# Antibody Fv recognition of a HicB-like antitoxin

The target is a bacterial protein containing a HicB-like antitoxin domain.

Target sequence: MLYPVHIEPGDATHAHGITVPDFPGCFSAADDWSEIPGKVQEVAEAHFADGEPMPGPSDLQRWVESRQYEGGFWLLVDIDRSRGSID

Starting Fv, with heavy (HC) and light (LC) chains each numbered sequentially: VH: EVQLVQSGAEVKKPGASVKVSCKASGYTFTDYDMHWVRQAPGQGLEWIGGIFPEHSMIYYRRKFQGRVTMTADTSTSTVYMELSSLRSEDTAVYYCARILILRRGDTDKDDYWGQGTLVTVSS VL: DVQVTQSPSSLSASVGDRVTITCRSSQSVNSGKGNNSLSWYLHKPGKAPQLLIYDISNRASGVPDRFSGSGSGTDFTLTISSLQPEDFATYYCLQIYEPIGTFGQGTKVEIK

This is the structural model for those sequences.
Amino acid sequence: MLYPVHIEPGDATHAHGITVPDFPGCFSAADDWSEIPGKVQEVAEAHFADGEPMPGPSDLQRWVESRQYEGGFWLLVDIDRSRGSID
Amino acid sequence: EVQLVQSGAEVKKPGASVKVSCKASGYTFTDYDMHWVRQAPGQGLEWIGGIFPEHSMIYYRRKFQGRVTMTADTSTSTVYMELSSLRSEDTAVYYCARILILRRGDTDKDDYWGQGTLVTVSS
Amino acid sequence: DVQVTQSPSSLSASVGDRVTITCRSSQSVNSGKGNNSLSWYLHKPGKAPQLLIYDISNRASGVPDRFSGSGSGTDFTLTISSLQPEDFATYYCLQIYEPIGTFGQGTKVEIK
Repeated sequence: MLYPVHIEPGDATHAHGITVPDFPGCFSAADDWSEIPGKVQEVAEAHFADGEPMPGPSDLQRWVESRQYEGGFWLLVDIDRSRGSID
Repeated sequence: EVQLVQSGAEVKKPGASVKVSCKASGYTFTDYDMHWVRQAPGQGLEWIGGIFPEHSMIYYRRKFQGRVTMTADTSTSTVYMELSSLRSEDTAVYYCARILILRRGDTDKDDYWGQGTLVTVSS
Repeated sequence: DVQVTQSPSSLSASVGDRVTITCRSSQSVNSGKGNNSLSWYLHKPGKAPQLLIYDISNRASGVPDRFSGSGSGTDFTLTISSLQPEDFATYYCLQIYEPIGTFGQGTKVEIK
């Protein structure tokens, strides 16, 4: 499922800040653009490790006008919900 | 040879959605980002967003976030761009493109562009 | 979002003239994590855009030697050393501040 993910761009001395608004309190960071999907999947799995159901993604439009996320940019990132479940 | 072939022209009413396809051939589809660019009549080029198919990582300019959806079908090597809540100012030629990005150290030193898809929004 | 401004918006020149087009970005290509680039494109009506210059100064495949790019930081230049009849087109710079691209507004080059 595709989730809205907010990125606060890093610089030479700071990682990219990663926020998943649909998962309250779920934050991550990445040094490289290419790491972002892996970091998002990792933090989602950790956040729901106790088996709590992962909420569905919200409409991106809900967040794009928010002052809380002013600056940076938005991604849609696929999060594989099956990796957080017991098979 | 690398080719990007887009779906045909569309005529839509305001408030509708349009979905444009871009079928890629001649390269490893999942190794490269696919980008979307448009040009409205009498206007310059406008970069919309892109997708990296391997990870389904999708990014948009802020102007388009909330109205643009992109998907990739790796089994058919096809990218789709859907623009919703259409307005007359969305009338444009829409291009898919594999724009040269050097972050992966690729030896291919060129862009590849689709033929363009005219989307007309009129009442 | 990054803002990119081209100058001039249009110009008229004769065959053989040296043409210079400038591009200024609100964000340095050297800032961030270093995955940023600036490219130049040629665009004619009814055709897809054609890449001329990538990563500031490198000519794309098959691009004639009369096209050159230069610049650094926020200020960049496309130079056509001797304008040819086929160079009548609109020219765009594109900055990728990864992952987001921004085109300049374009420079229309008219040949007298």

Every structure and outcome described here is computed, not measured.

## The heavy-chain backbone pairing and the light-chain loops

The first step is HC I58->T / LC K33->R. HC I58 lies against target L2 and L76 and pairs its backbone with L76, while LC K33 hydrogen-bonds to the backbone of target D11 and H14 and forms a salt bridge with D31. The variant ranks worse, so the starting Fv remains the working design. No reliable binding mode emerges; threonine may suit the leucines poorly, but either edit could be responsible.

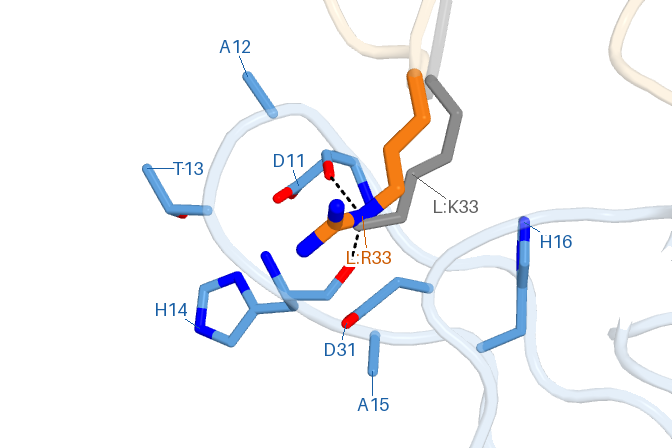
LC K33->R near target D11, H14, H16 and D31, with the old side chain gray, the new one orange and target residues blue. Here and below, any dashes link polar atoms that lie close in one sampled model; the text follows the consensus of the predictions, so the two can differ.

In LC N30->D / LC E98->G, the asparagine has no persistent contact and the glutamate rests on target W33. This pair outperforms the working design in silico and is carried forward. LC D30 stays free, LC G98 grazes target F73, and HC R103 reaches target W33, while LC K33 loses target G10, H14 and A15. Removing a charge from an aromatic surface may help, though the two effects are not separated.

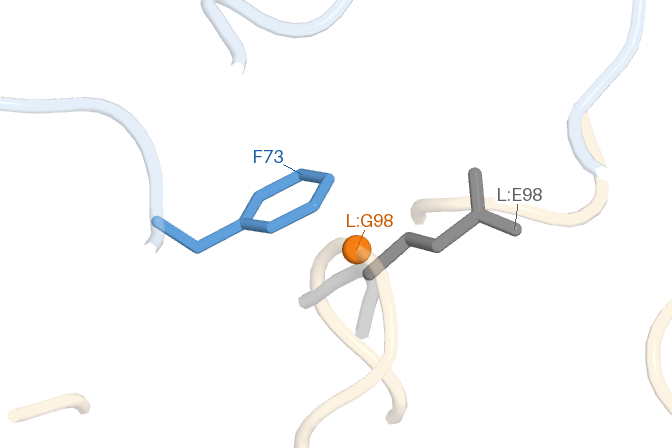
LC E98->G beside target F73, with the old binder laid onto the new pose.

LC Y97->F / LC P99->T alters a tyrosine touching target P9 and a proline nestled against target W33, F73 and L75. The step is predicted to be severely damaging. The Fv cannot be placed with confidence, perhaps because it loses the proline's rigid nonpolar ring, the tyrosine's hydroxyl, or both.

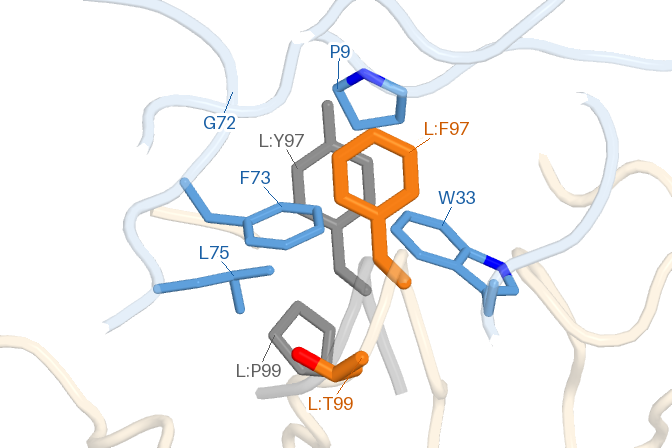
LC Y97->F / LC P99->T with target P9, W33, F73 and L75.

## Around target W33

HC R103->F replaces the CDR-H3 arginine that leans on target W33. It is predicted to be tolerated, ranking about level, and is not retained. Phenylalanine meets the same tryptophan, and LC K33 gains contact with target H16. The arginine's charge therefore seems dispensable.

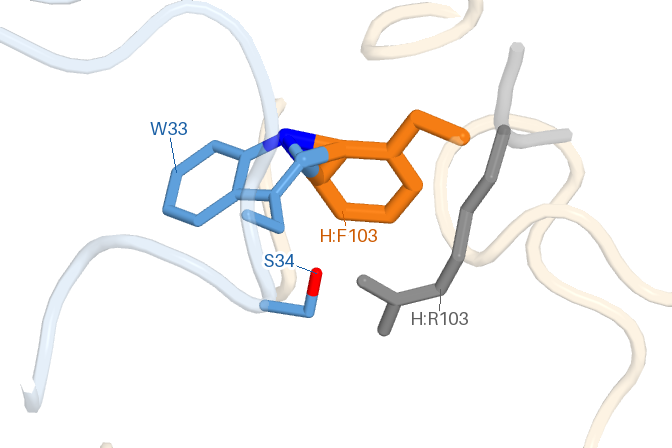
HC R103->F beside target W33 and S34.

HC S56->G / HC Y59->K changes a serine that skims target L2 and L76 to D78, and a tyrosine lying on target W33 and L75. The variant ranks far worse. Its placement is uncertain; lysine would bring charge to a hydrophobic patch, and glycine might loosen CDR-H2.

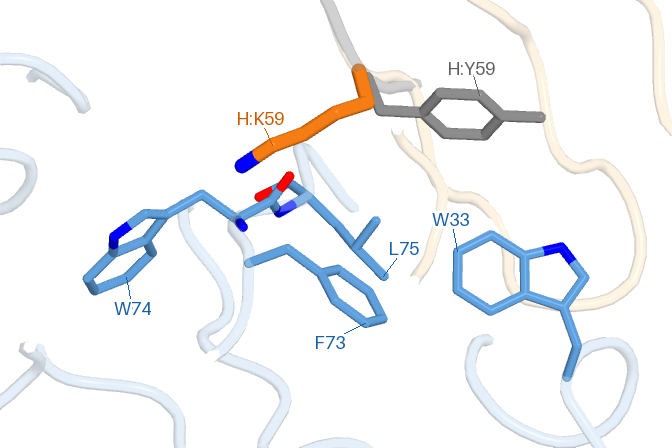
HC Y59->K near target W33, F73 and L75, with the variant laid onto the earlier pose.

Next comes LC K33->Q / LC G98->V. The lysine touches target D11 and hydrogen-bonds to its backbone, and the glycine brushes target F73. The pair underperforms heavily in silico and yields no dependable complex. Valine may crowd CDR-L3 or restrict its backbone, although losing the lysine could also matter.

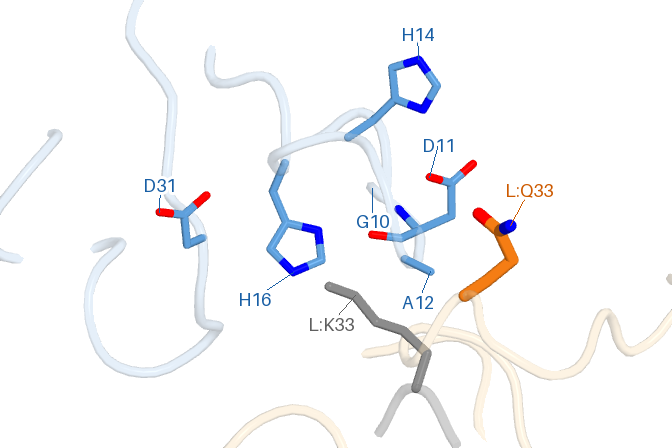
LC K33->Q near target D11, H16 and D31, with the variant laid onto the earlier pose.

## The target strand from F73 to D78

HC S56->R puts a long side chain in place of the serine that only skims target L2 and L76 to D78. The edit is predicted to be advantageous and joins the working design. HC R56 forms a backbone hydrogen bond with target D78. The Fv shifts, bringing LC I100 onto target F73, while HC H55 leaves target P37 and HC M57 and Y59 leave target W33. Longer backbone pairing is a plausible reason for the gain. A positive charge may also suit the nearby aspartate, but no salt bridge appears there.

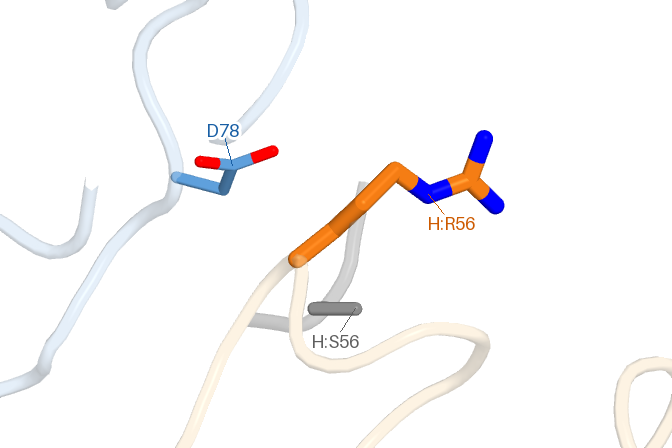
HC S56->R beside target D78.

LC Y97->H exchanges a ring that now contacts target P9 and W33 for a smaller, more polar one. The ranking is essentially unchanged, and the working design keeps tyrosine. In a shifted complex, histidine only grazes target P9, LC I100 leaves target F73, and LC K33 meets target D11. The tyrosine's packing appears to be minor or replaceable.

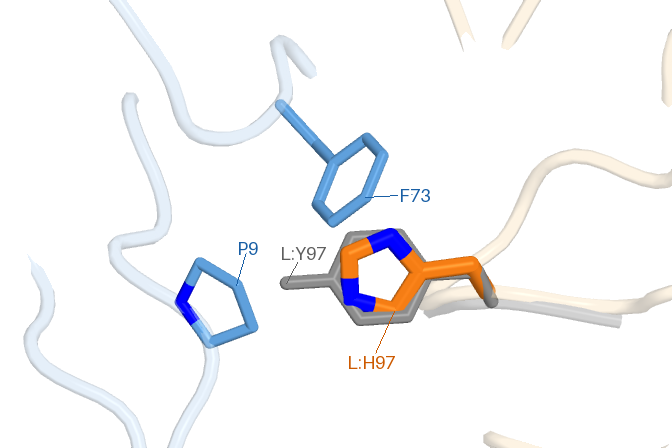
LC Y97->H with target P9 and F73, the old binder laid onto the new pose.

HC I58->Y enlarges the residue that touches target L2 and pairs with the backbone of target L76. This variant ranks far worse. Tyrosine keeps both interactions, and the shifted Fv even gains a salt bridge from HC R62 to target E65. The contacts do not explain the loss.

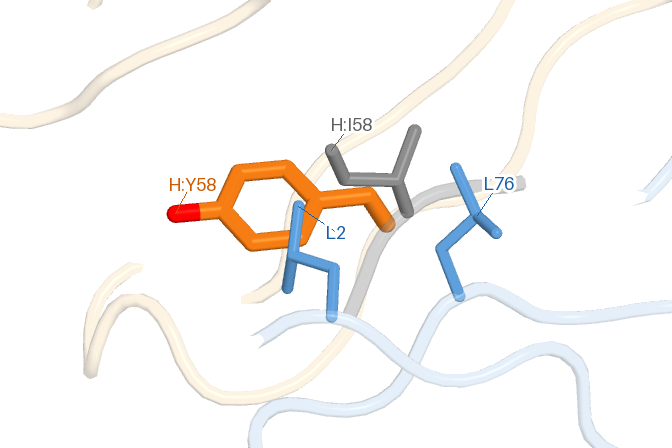
HC I58->Y with target L2 and L76.

LC P99->A trims away the ring seated against target W33, F73 and L75. It underperforms in silico. Alanine retains the two aromatic partners but not the leucine. As the Fv moves, HC M57 and Y59 regain target W33 and HC R62 meets target V64, while HC Y60 loses target L76 and LC I100 loses target F73. Proline probably supplies both a close fit and a defined loop shape.

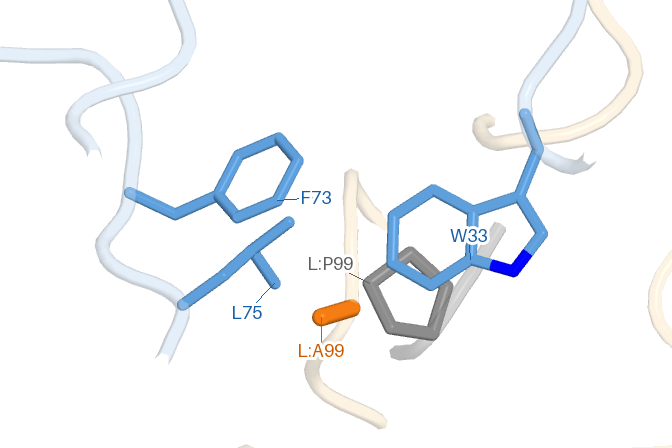
LC P99->A with target W33, F73 and L75.

In HC Y59->E / LC G98->A, the tyrosine starts against target F73 and L75, and the glycine just reaches target W33. The combination is predicted to be highly damaging, with no trustworthy binding mode. A carboxylate on this nonpolar surface is a likely cost, though the added methyl group may contribute.

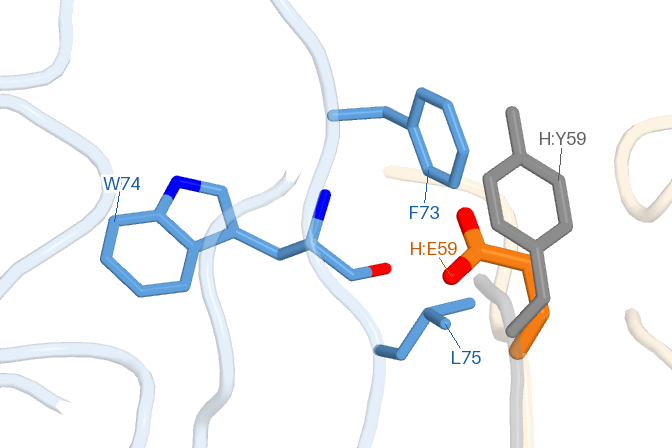
HC Y59->E near target F73, W74 and L75.

HC I58->F / LC G98->F places aromatic rings at the isoleucine beside target L2 and L76 and at the glycine near target W33. The variant falls far behind in silico, and its orientation is unresolved. Either ring might be too bulky for its site.

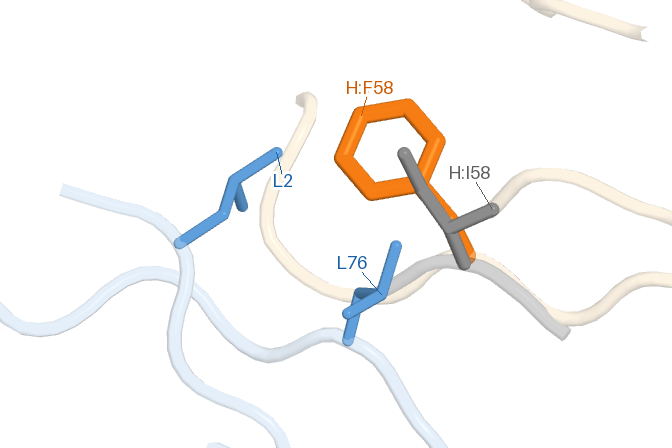
HC I58->F with target L2 and L76.

## The rim at target H16 and the patch around L75

HC F52->L / LC G34->N changes two residues that lack any lasting contact with the target. The variant ranks better, and both edits enter the working design. LC N34 hydrogen-bonds to target H16, HC L52 lightly touches target P37, and HC Y60 loses target L76 as the complex adjusts. The new polar contact may explain the gain, but neither edit is tested alone.

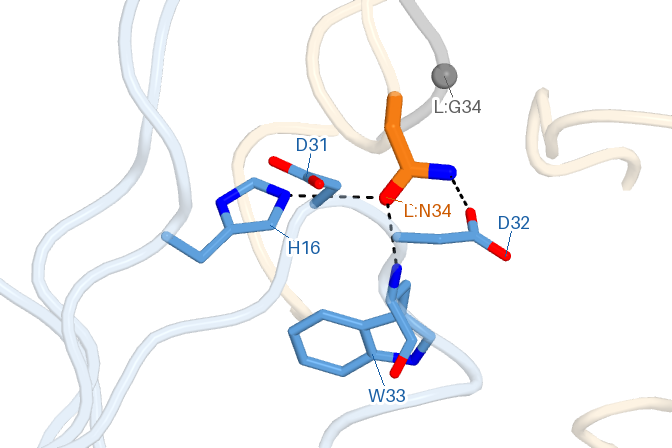
LC G34->N with target H16, D31, D32 and W33, the old binder laid onto the new pose.

LC P99->F substitutes a larger ring for the proline contacting target W33, F73 and L75. The edit is predicted to be damaging. Phenylalanine keeps target W33 and L75 but misses F73, and LC N34 loses its bond to target H16. Contacts gained between HC I58 and target L76, and between LC Y97 and target W33, apparently do not compensate. Proline's geometry seems to count for more than hydrophobic bulk.

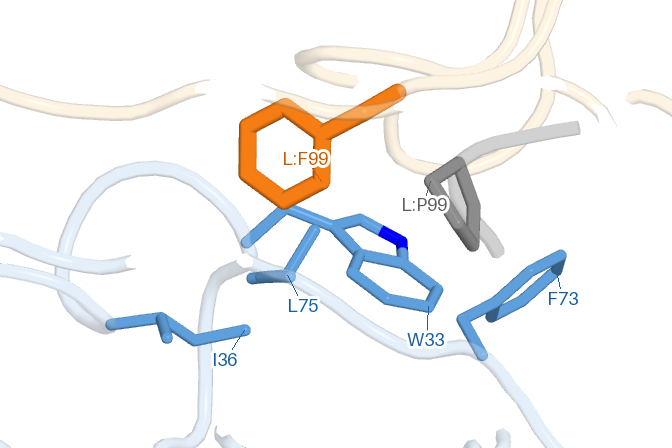
LC P99->F with target W33, I36, F73 and L75.

HC Y59->F removes only the hydroxyl from the tyrosine resting on target L75. The variant ranks worse. The ring still meets that leucine, so the hydroxyl appears useful in a way the contacts do not reveal.

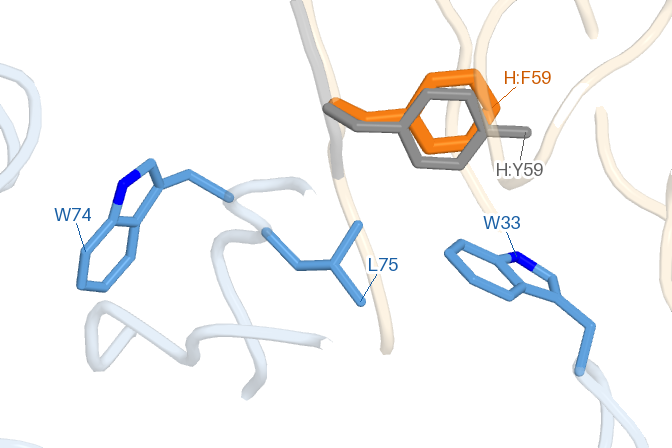
HC Y59->F near target W33, W74 and L75.

HC I58->L / HC Y59->D alters adjacent residues, the first touching target L2 and paired with L76, the second lying on target L75. The pair underperforms by a wide margin in silico and gives no credible arrangement. Aspartate probably suits the hydrophobic surface poorly, while leucine gives up the beta branching that favors an extended backbone.

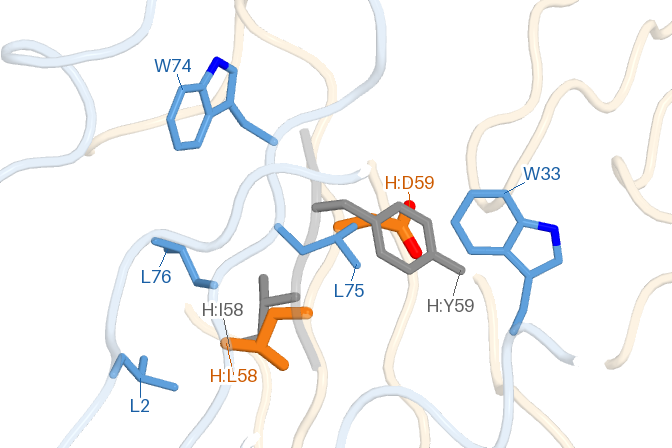
HC I58->L / HC Y59->D with target L2, W33, L75 and L76.

HC Y59->F / HC L102->N combines an edit at the tyrosine on target L75 with one at a CDR-H3 leucine that has no regular target partner. This step ranks worse than the working design. HC F59 keeps target L75, HC N102 remains unengaged, and the bond from LC N34 to target H16 disappears. Since HC Y59->F underperforms alone, it may be enough to account for the result.

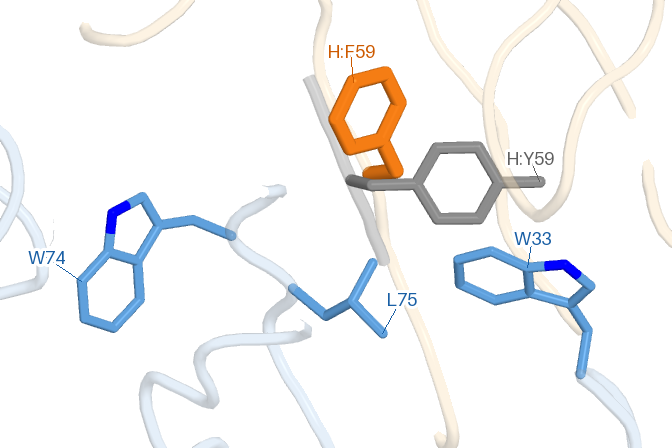
HC Y59->F in the double variant, near target W33, W74 and L75.

## The assembled interface

The best design of the series carries HC F52->L / HC S56->R / LC N30->D / LC G34->N / LC E98->G. It ranks far better than the start, and its interface is predicted with confidence.

Final sequence: VH: EVQLVQSGAEVKKPGASVKVSCKASGYTFTDYDMHWVRQAPGQGLEWIGGILPEHRMIYYRRKFQGRVTMTADTSTSTVYMELSSLRSEDTAVYYCARILILRRGDTDKDDYWGQGTLVTVSS VL: DVQVTQSPSSLSASVGDRVTITCRSSQSVDSGKNNNSLSWYLHKPGKAPQLLIYDISNRASGVPDRFSGSGSGTDFTLTISSLQPEDFATYYCLQIYGPIGTFGQGTKVEIK

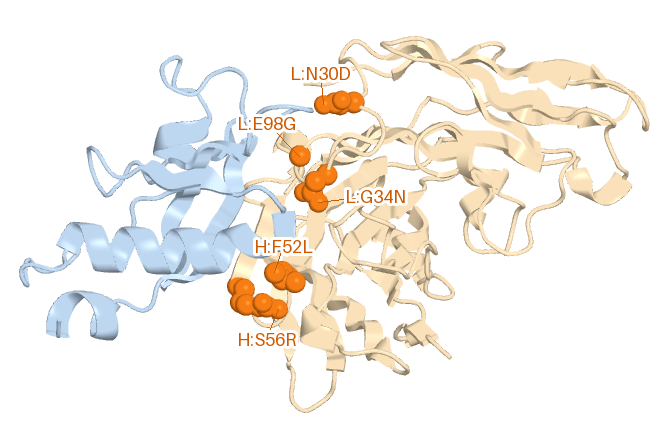
The final complex, with the target pale blue, the binder pale orange and side chains that differ from the start as orange spheres.

The predictions favor a binder whose CDR-H2 pairs with the target's backbone, HC R56 with target D78 and HC I58 with target L76, while its side chains cover the neighboring hydrophobic surface. HC M57 lies on target I36, P37 and L75. Arginine is preferred to serine at HC 56, isoleucine to tyrosine at HC 58, and tyrosine to phenylalanine at HC 59.

On the light chain, they favor proline at LC 99 against target W33, F73 and L75, with LC N35 also covering that tryptophan. Glycine at LC 98 and asparagine at LC 34 are supported only by paired edits. Polar contacts complete the modelled site, LC N34 with target H16 and HC R62 with target V64 and E65.

The predictions argue against replacing LC P99 or placing a large aromatic ring at HC 58. With less certainty, because those edits never come alone, they also disfavor a charge at HC 59 and added bulk at LC 98.